# Antibody design against a small ubiquitin-related modifier

The target was a small ubiquitin-related modifier (SUMO) from the nematode family Onchocercidae. The site spanned exposed strands, a neighboring helix and nearby loops, and the binder was an antibody Fv. Every structure and outcome here was computed, and no affinity was measured.

Target sequence: MADQSQASCKTTGNNNTATGPAPASSSEYIKLRVVGQDSNEVHFRVKFGTSMGKLKKSYADRMGVDVGSLRFLFDGRRINDEDTPKTLEIEEDDIIEVSEFHVDSKAQLFL

Starting design: VH: QVKLVQSGAEVKKPGASVKVSCKASGYTFTIHDIAWVRQAPGQGLEWIGEIDPDDGKTNYAQKFQGRATMTADTSTSTVYMELSSLRSEDTAVYYCARDNLSDDDMEVWGQGTTVTVSS VL: DIQMTQSPSSLSASVGDRVTITCQASQDIFDNLNWYQQKPGKAPKLLIYYASTLVSGVPSRFSGSGSGTDYTFTISSLQPEDIATYYCQQEYSSTATFGGGTKVEIK

A model of the two together, with the target as the first chain:
Amino acid sequence: MADQSQASCKTTGNNNTATGPAPASSSEYIKLRVVGQDSNEVHFRVKFGTSMGKLKKSYADRMGVDVGSLRFLFDGRRINDEDTPKTLEIEEDDIIEVSEFHVDSKAQLFL
Amino acid sequence: QVKLVQSGAEVKKPGASVKVSCKASGYTFTIHDIAWVRQAPGQGLEWIGEIDPDDGKTNYAQKFQGRATMTADTSTSTVYMELSSLRSEDTAVYYCARDNLSDDDMEVWGQGTTVTVSS
Amino acid sequence: DIQMTQSPSSLSASVGDRVTITCQASQDIFDNLNWYQQKPGKAPKLLIYYASTLVSGVPSRFSGSGSGTDYTFTISSLQPEDIATYYCQQEYSSTATFGGGTKVEIK
């Protein structure tokens, strides 16, 4: 009895799993994968309306680093704190890449 | 270790207000929403609302809209839930609970706060 | 708010029995359904989220299934420590709601 989850129309019990359209509500959960440069993954289950700043901070806290020292990318695009899975159009199991962000040594000289 | 510690039991008269606190520790307070759930004696669980401590945004169940007010104080890592115009039906144990973000997160509930409304 | 209708309200079964509890939502909730266990005097404990995903450390005799508006929680072989009240909860909308609960007792 495979299912899937959503095939041909909504069904109670059987069968087919056509998935419906992506959820519209900001309270729906989506799973996404955050992958560091060492290929370790942390999996997040967040609502479509969750601020990506929270995900970034949670990841940084897990790694013991300042969130400003990390760069988060989705499809090559830098993720801003105000982005959400909904505004980024993230789908189930999509990957967010994380790398260290190195400050320019000249910038320190101006302090 | 993540903990949610709630304020102590309250006894109130009908028409009064009650303000229950929920102090968080062991994580970055602003990352996770805090929900409030109550349970009247011998009854089921009832979701009241939630607050995002980062910006103060709240969502309330329709039944509590206009009577419940949730606030967060980031300087003390504490969420408050105030319920006004109390009635005997508001007698319950009130719980706070933290949401989860990642598979590594543990679900965390406060110990509960008994609020008794009687004349 | 989305209404959750849970049945039965109580049941009594023997150790080793299969126990089944159902929840019906007033609209599609797209698998955004949790199952909680609550023992007297304790806060609820999450067992299953996203309709069928077991929380780490929860015994495998617990399972969840369903889709759309209709969801089922199963204990494959009831144990004495499973005496509790069980609740479903939807989190699809911004205002979560619980089912009415099912009290499970041993005969």

Numbering runs sequentially along each chain, and residues without a heavy-chain or light-chain label are the target's. Initially, heavy-chain CDR-H3 lay along the His43–Arg45 strand, while heavy-chain carboxylates paired with Lys47, Lys54 and Arg62. Each mutant was built from and compared with the incumbent, the best design so far.

## 1. Heavy-chain L101E, light-chain Y92N

This mutant was predicted to bind less tightly than the starting design. Heavy-chain Leu101 had rested against Phe44 and shared a backbone hydrogen bond with Arg45, while light-chain Tyr92 had hydrogen-bonded to Glu28. No reliable pose emerged, though burying a carboxylate beside Phe44 would plausibly be costly.

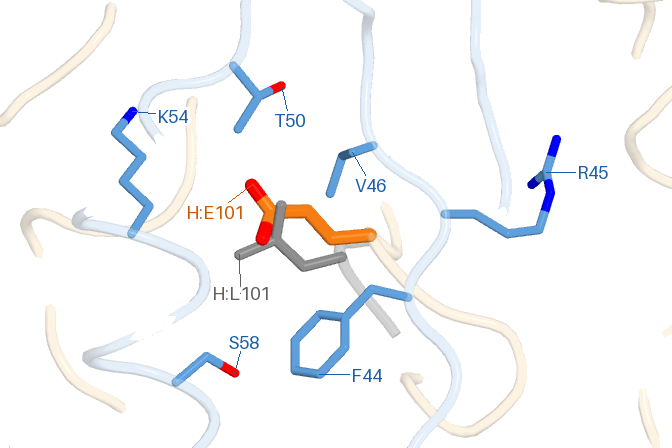
Heavy-chain L101E is overlaid on the earlier pose near Phe44 and Arg45, with the old side chain gray, the new one orange and target residues blue. Only one of the repeated predictions is pictured each time, with dashes for its possible hydrogen bonds; some don't hold up in repeat predictions, and the text doesn't count them.

## 2. Heavy-chain N100R/D103I

Against the incumbent, these changes left predicted binding about the same. Heavy-chain Arg100 found no lasting partner. In a shifted pose, heavy-chain Ile103 kept the aspartate's backbone bond to His43 and also reached Lys31, Phe44 and Arg45, without evident benefit. The starting design stayed.

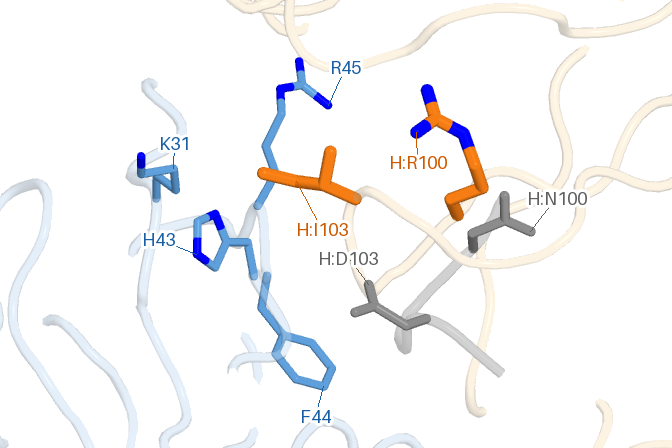
Heavy-chain N100R/D103I is shown near Lys31, His43 and Arg45, with the old binder overlaid on the new pose.

## 3. Heavy-chain L101N/D103G

With these changes in place, predicted binding fell. Heavy-chain Asn101 retained the backbone bond to Arg45 but lost Phe44, and heavy-chain Gly103 traded His43 for a backbone bond to Arg62. Either loss could have loosened the loop's hold on the strand.

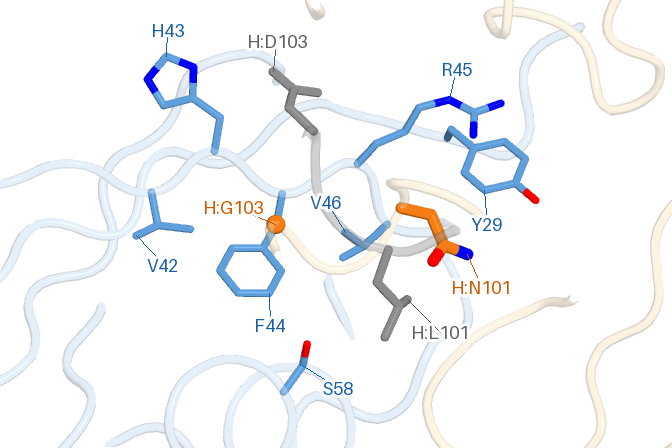
Heavy-chain L101N/D103G is shown beside His43, Phe44 and Arg45.

## 4. Heavy-chain T28S/L101S, light-chain D31S

The predicted effect here was weaker binding. Heavy-chain Ser28 lost the hydrogen bond to Asp61, and light-chain position 31 remained disengaged. Heavy-chain Ser101 kept its backbone bond but gave up Phe44. New polar contacts with Arg45 and Arg62 did not compensate, suggesting that nonpolar contact with Phe44 mattered.

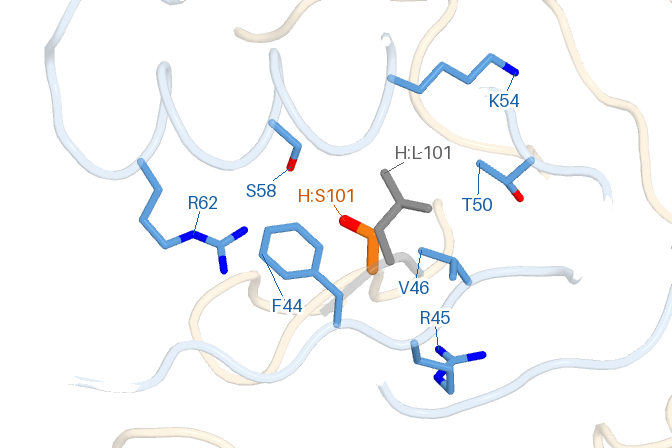
Heavy-chain L101S is shown near Phe44, Arg45 and Val46.

## 5. Light-chain F30Y/Y50N

The modelled complex was about as tight as the incumbent's. Neither aromatic at light-chain position 30 engaged the target consistently, and light-chain position 50 only grazed it before and after. Little was apparently at stake, and the incumbent remained.

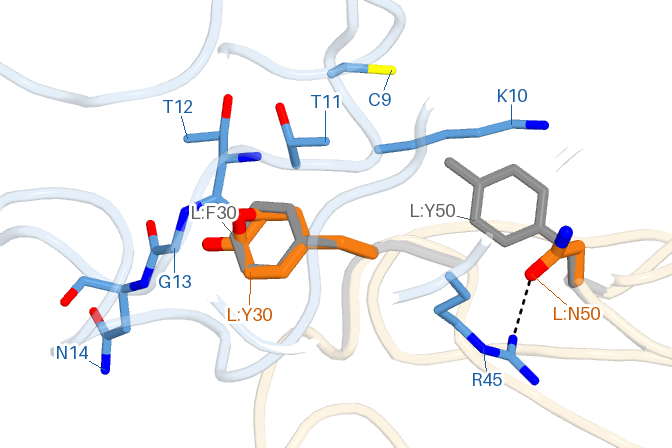
Light-chain F30Y/Y50N is shown with Cys9–Asn14 and Arg45, the old binder overlaid on the new pose.

## 6. Heavy-chain L101I/S102T, light-chain N32S

Against the incumbent, this mutant was predicted to be an essentially unchanged binder. Heavy-chain Ile101 preserved both the Phe44 contact and the Arg45 backbone bond, as expected of another branched hydrocarbon. Heavy-chain Thr102 added Val42 and Arg62, while light-chain Ser32 lost a faint touch on Tyr29. None was carried forward.

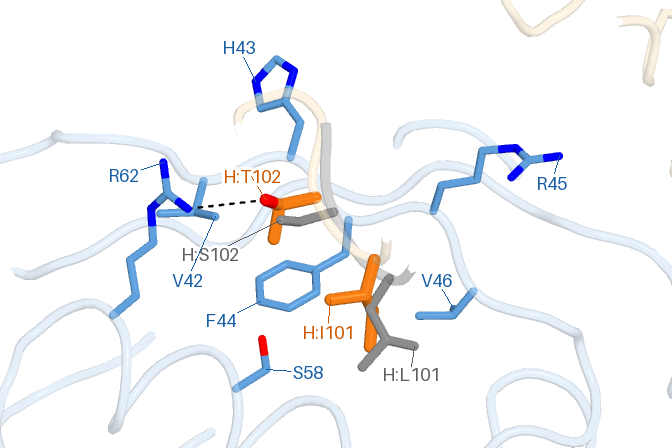
Heavy-chain L101I/S102T is shown beside Val42, Phe44 and Arg62.

## 7. Heavy-chain I31P/D33E, light-chain S93E

With these changes, computed binding dropped. Heavy-chain Ile31 had leaned on Lys57 and Ser58, heavy-chain Asp33 had paired with Lys54, and light-chain Ser93 had brushed Ser27. Proline restricts the backbone and glutamate moves the charge outward, but the mutant's pose was too uncertain to test either explanation.

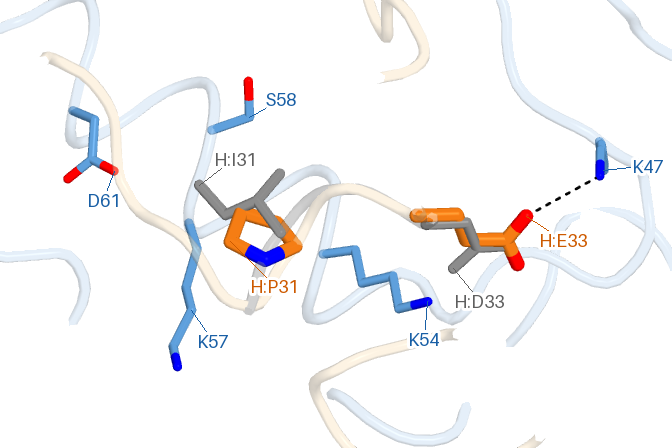
Heavy-chain I31P/D33E is shown near Lys54, Lys57 and Ser58.

## 8. Heavy-chain I31D, light-chain N32Q

These changes were predicted to weaken binding. Light-chain Asn32 had only skimmed Tyr29, whereas heavy-chain Ile31 had offered the helix a nonpolar surface. Aspartate there may have been repelled by Asp61, although no dependable pose was obtained.

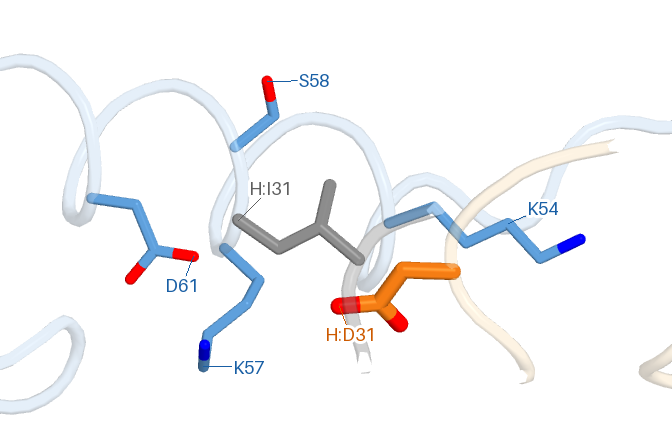
Heavy-chain I31D is shown near Lys57, Ser58 and Asp61.

## 9. Heavy-chain E50L/L101E

This mutant was predicted to bind far less tightly than the incumbent, and it could not be placed reliably. The changes removed the carboxylate that paired with Lys47 and again put a charge beside Phe44, so two anchors were probably compromised together.

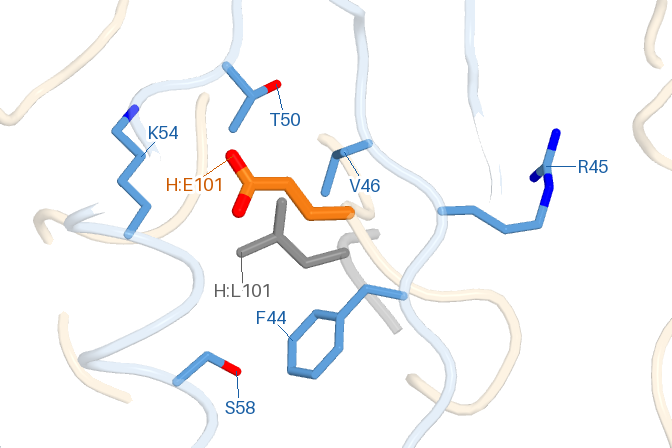
Heavy-chain L101E is overlaid on the earlier pose near Phe44, Arg45 and Val46.

## 10. Heavy-chain D104L, light-chain Y92H

Against the incumbent, this pair was predicted to give a better binder. Heavy-chain Leu104 replaced a salt bridge to Arg62 with contact against Val42 and Arg62, plus a backbone bond to the latter. Light-chain His92 met Ser27 and bonded backbone to backbone with Glu28, replacing the tyrosine's contacts there. Covering nonpolar surface may have outweighed the lost ion pair, though neither change was isolated. This mutant became the incumbent.

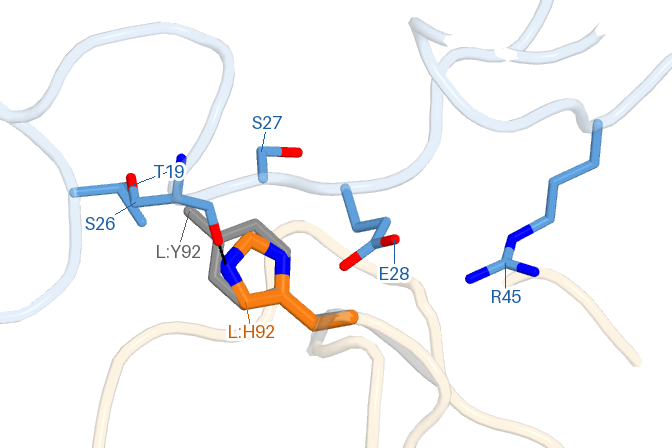
Light-chain Y92H is shown near Ser27 and Glu28, with the old binder overlaid on the new pose.

## 11. Heavy-chain I31L/L104D

With these changes, predicted binding fell sharply. Heavy-chain Leu31 touched Lys54, Lys57 and Ser58, just as the incumbent's isoleucine did. Heavy-chain Asp104 regained the Arg62 salt bridge but lost Val42, and light-chain His92 left Ser27. This was consistent with heavy-chain position 104 preferring hydrocarbon to charge.

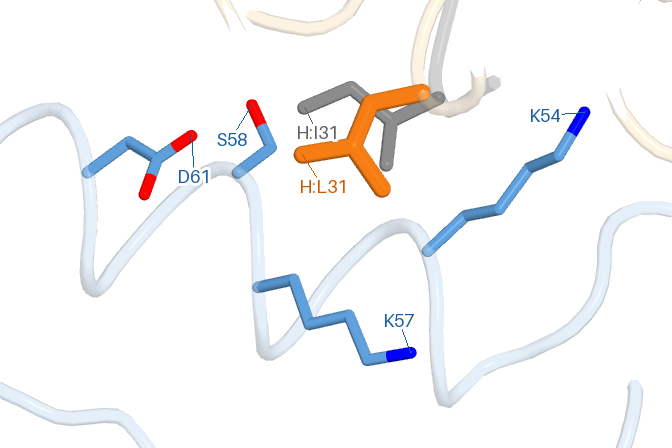
Heavy-chain I31L is shown near Lys54, Lys57 and Ser58.

## 12. Heavy-chain L104A, light-chain E91S

The computed effect was that binding weakened. Heavy-chain Ala104 still reached Val42 and Arg62, but with a smaller side chain and no backbone bond. Light-chain Ser91 exchanged a salt bridge to Arg45 for a backbone bond. Either could have contributed.

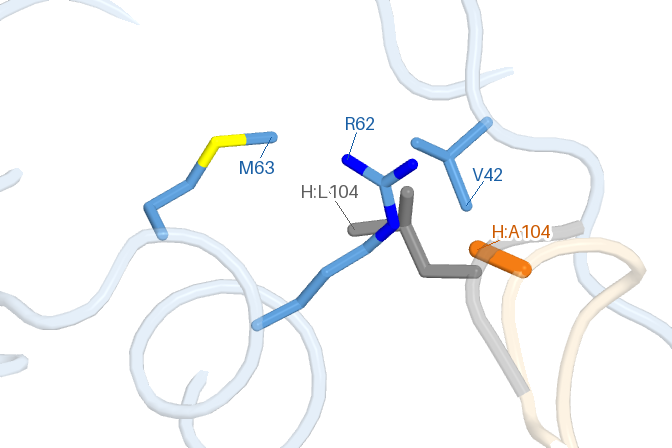
Heavy-chain L104A is shown beside Val42, Arg62 and Met63.

## 13. Heavy-chain I31L, light-chain Y50F

The complex was modelled as less tight than the incumbent's. Heavy-chain Leu31 again kept the same helix partners. Light-chain Phe50 lay against Lys31 but lacked the hydroxyl, and the hydrogen bond to Glu92 disappeared. That loss was a plausible cause, though leucine's different shape could not be excluded.

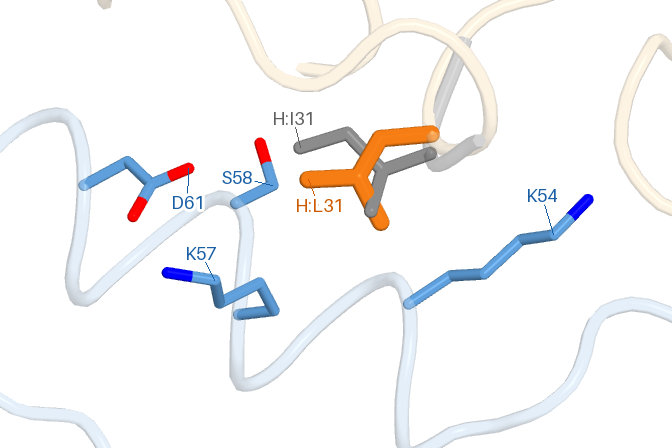
Heavy-chain I31L is shown with Lys54, Lys57, Ser58 and Asp61.

## 14. Heavy-chain S102T, light-chain S94R

Against the incumbent, this mutant was predicted to be a poorer binder. Heavy-chain Thr102 added Val42 to its Phe44 contact, and light-chain Arg94 replaced a backbone bond to Glu28 with a salt bridge. However, the pose moved and light-chain Tyr50 lost Glu92, possibly outweighing those additions.

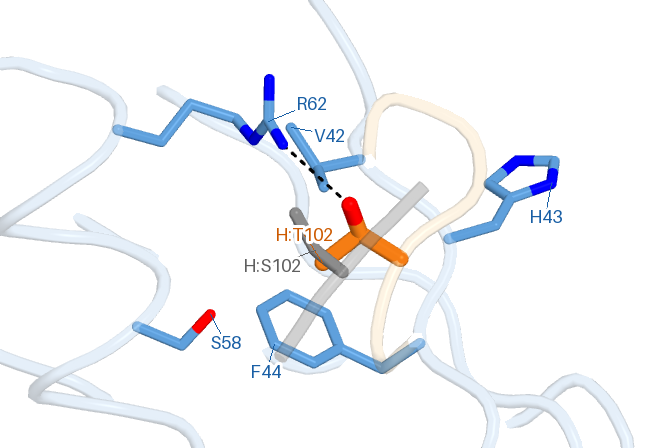
Heavy-chain S102T is shown near Val42, Phe44 and Arg62.

## 15. Heavy-chain L101R, light-chain E91D

With these changes, computed binding fell steeply, and no trustworthy pose remained. Arginine put bulk and positive charge where leucine had met Phe44, amid basic target residues. The shorter light-chain Asp91 may also have struggled to reach Arg45.

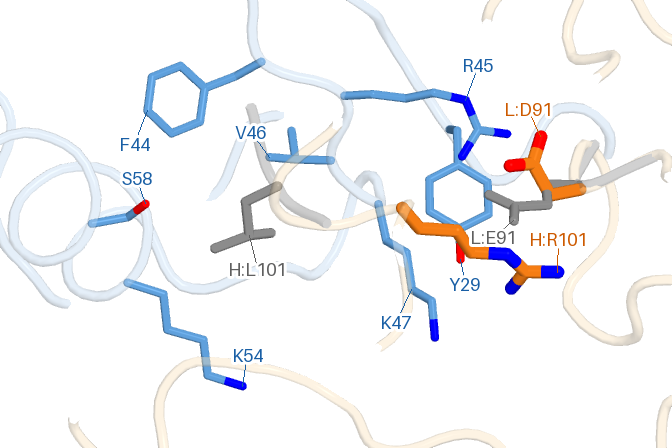
Heavy-chain L101R and light-chain E91D are overlaid on the earlier pose near Phe44, Arg45 and Lys54.

## 16. Heavy-chain L101I, light-chain N32H/E91Q

The predicted effect was stronger binding. Heavy-chain Ile101 kept its strand contacts and added Val46. Light-chain His32 traded a hydrogen bond to Arg45 for one to Glu92, nestling among Ile30, Lys31 and Arg45. Light-chain Gln91 lay along Arg45 and made a backbone hydrogen bond with it, while heavy-chain Asp99 took over the salt bridge.

As the pose shifted, heavy-chain Asp33 and Glu50 gained hydrogen bonds to Tyr29, although Glu50 lost Lys47 and some helix contacts vanished. Since heavy-chain L101I had earlier appeared in a neutral mutant, the gain may have depended on the combination. This mutant became the incumbent.

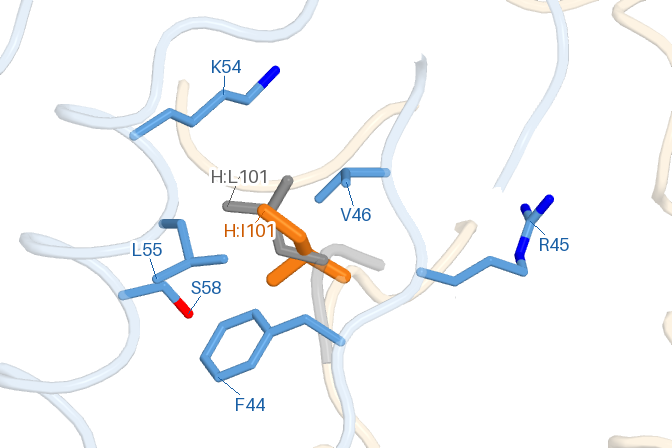
Heavy-chain L101I is shown beside Phe44, Arg45 and Val46.

## 17. Heavy-chain I31W/S102I, light-chain Y50W

This mutant was predicted to bind far less tightly than the incumbent. Heavy-chain Trp31 moved from Ser58 to Lys57 and Asp61, heavy-chain Ile102 added Arg62, and light-chain Trp50 spread across the strand but lost Glu92. The bulk probably displaced the binder, since contacts with Tyr29, Val46 and the His43 backbone were also lost.

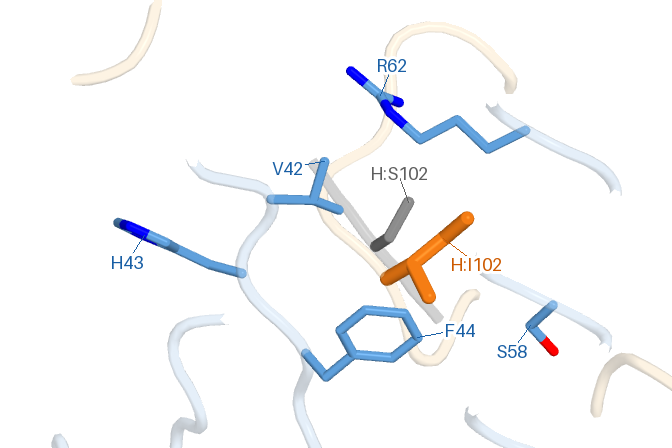
Heavy-chain S102I is shown near Val42, Phe44 and Arg62.

## 18. Heavy-chain N59H/D103I

Against the incumbent, these changes were predicted to leave a much poorer binder. Heavy-chain position 59 stayed peripheral. Heavy-chain Ile103 lost the aspartate's hydrogen bonds to His43, and neighboring residues released Phe44 and Val42. Heavy-chain D103I had been tolerated in the second mutant, so its cost apparently depended on the pose or the accompanying change.

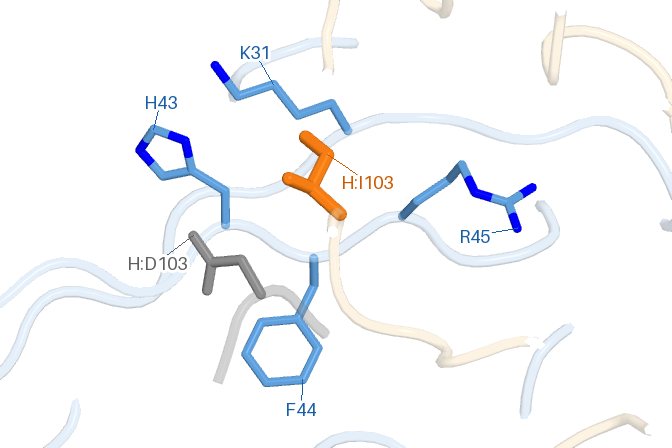
Heavy-chain D103I is shown near His43 and Phe44, with the old binder overlaid on the new pose.

## The resulting design and what the target favored

The best design was mutant 16, carrying heavy-chain L101I/D104L and light-chain N32H/E91Q/Y92H. It was predicted to bind far better than the start, with moderate confidence in its interface.

Final design: VH: QVKLVQSGAEVKKPGASVKVSCKASGYTFTIHDIAWVRQAPGQGLEWIGEIDPDDGKTNYAQKFQGRATMTADTSTSTVYMELSSLRSEDTAVYYCARDNISDLDMEVWGQGTTVTVSS VL: DIQMTQSPSSLSASVGDRVTITCQASQDIFDHLNWYQQKPGKAPKLLIYYASTLVSGVPSRFSGSGSGTDYTFTISSLQPEDIATYYCQQQHSSTATFGGGTKVEIK

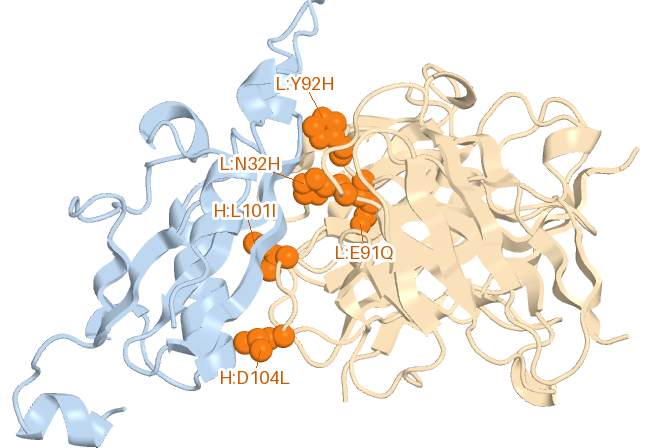
The whole final complex is shown with the target pale blue, the binder pale orange and the changed side chains as orange spheres.

The predictions favored a CDR-H3 bonded to the backbone of His43 and Arg45, with nonpolar side chains covering the adjacent surface. That meant isoleucine or leucine at heavy-chain 101 against Phe44, and leucine at heavy-chain 104 against Val42 and Arg62. In the final pose, they also favored keeping heavy-chain Ser102 and Asp103.

Around this core, the favored design placed heavy-chain aspartates 33, 52, 99 and 105 against Lys47, Lys54, Arg45 and Arg62. Light-chain His32 and Tyr50 hydrogen-bonded to Glu92, while light-chain Gln91 and His92 held Arg45 and Glu28–Tyr29.

Because changes always came in groups, single-position preferences remained inferences. The predictions argued against polar or charged residues at heavy-chain 101, replacing heavy-chain Ile31, shrinking or charging heavy-chain Leu104, and adding bulk or salt bridges at the expense of existing hydrogen bonds.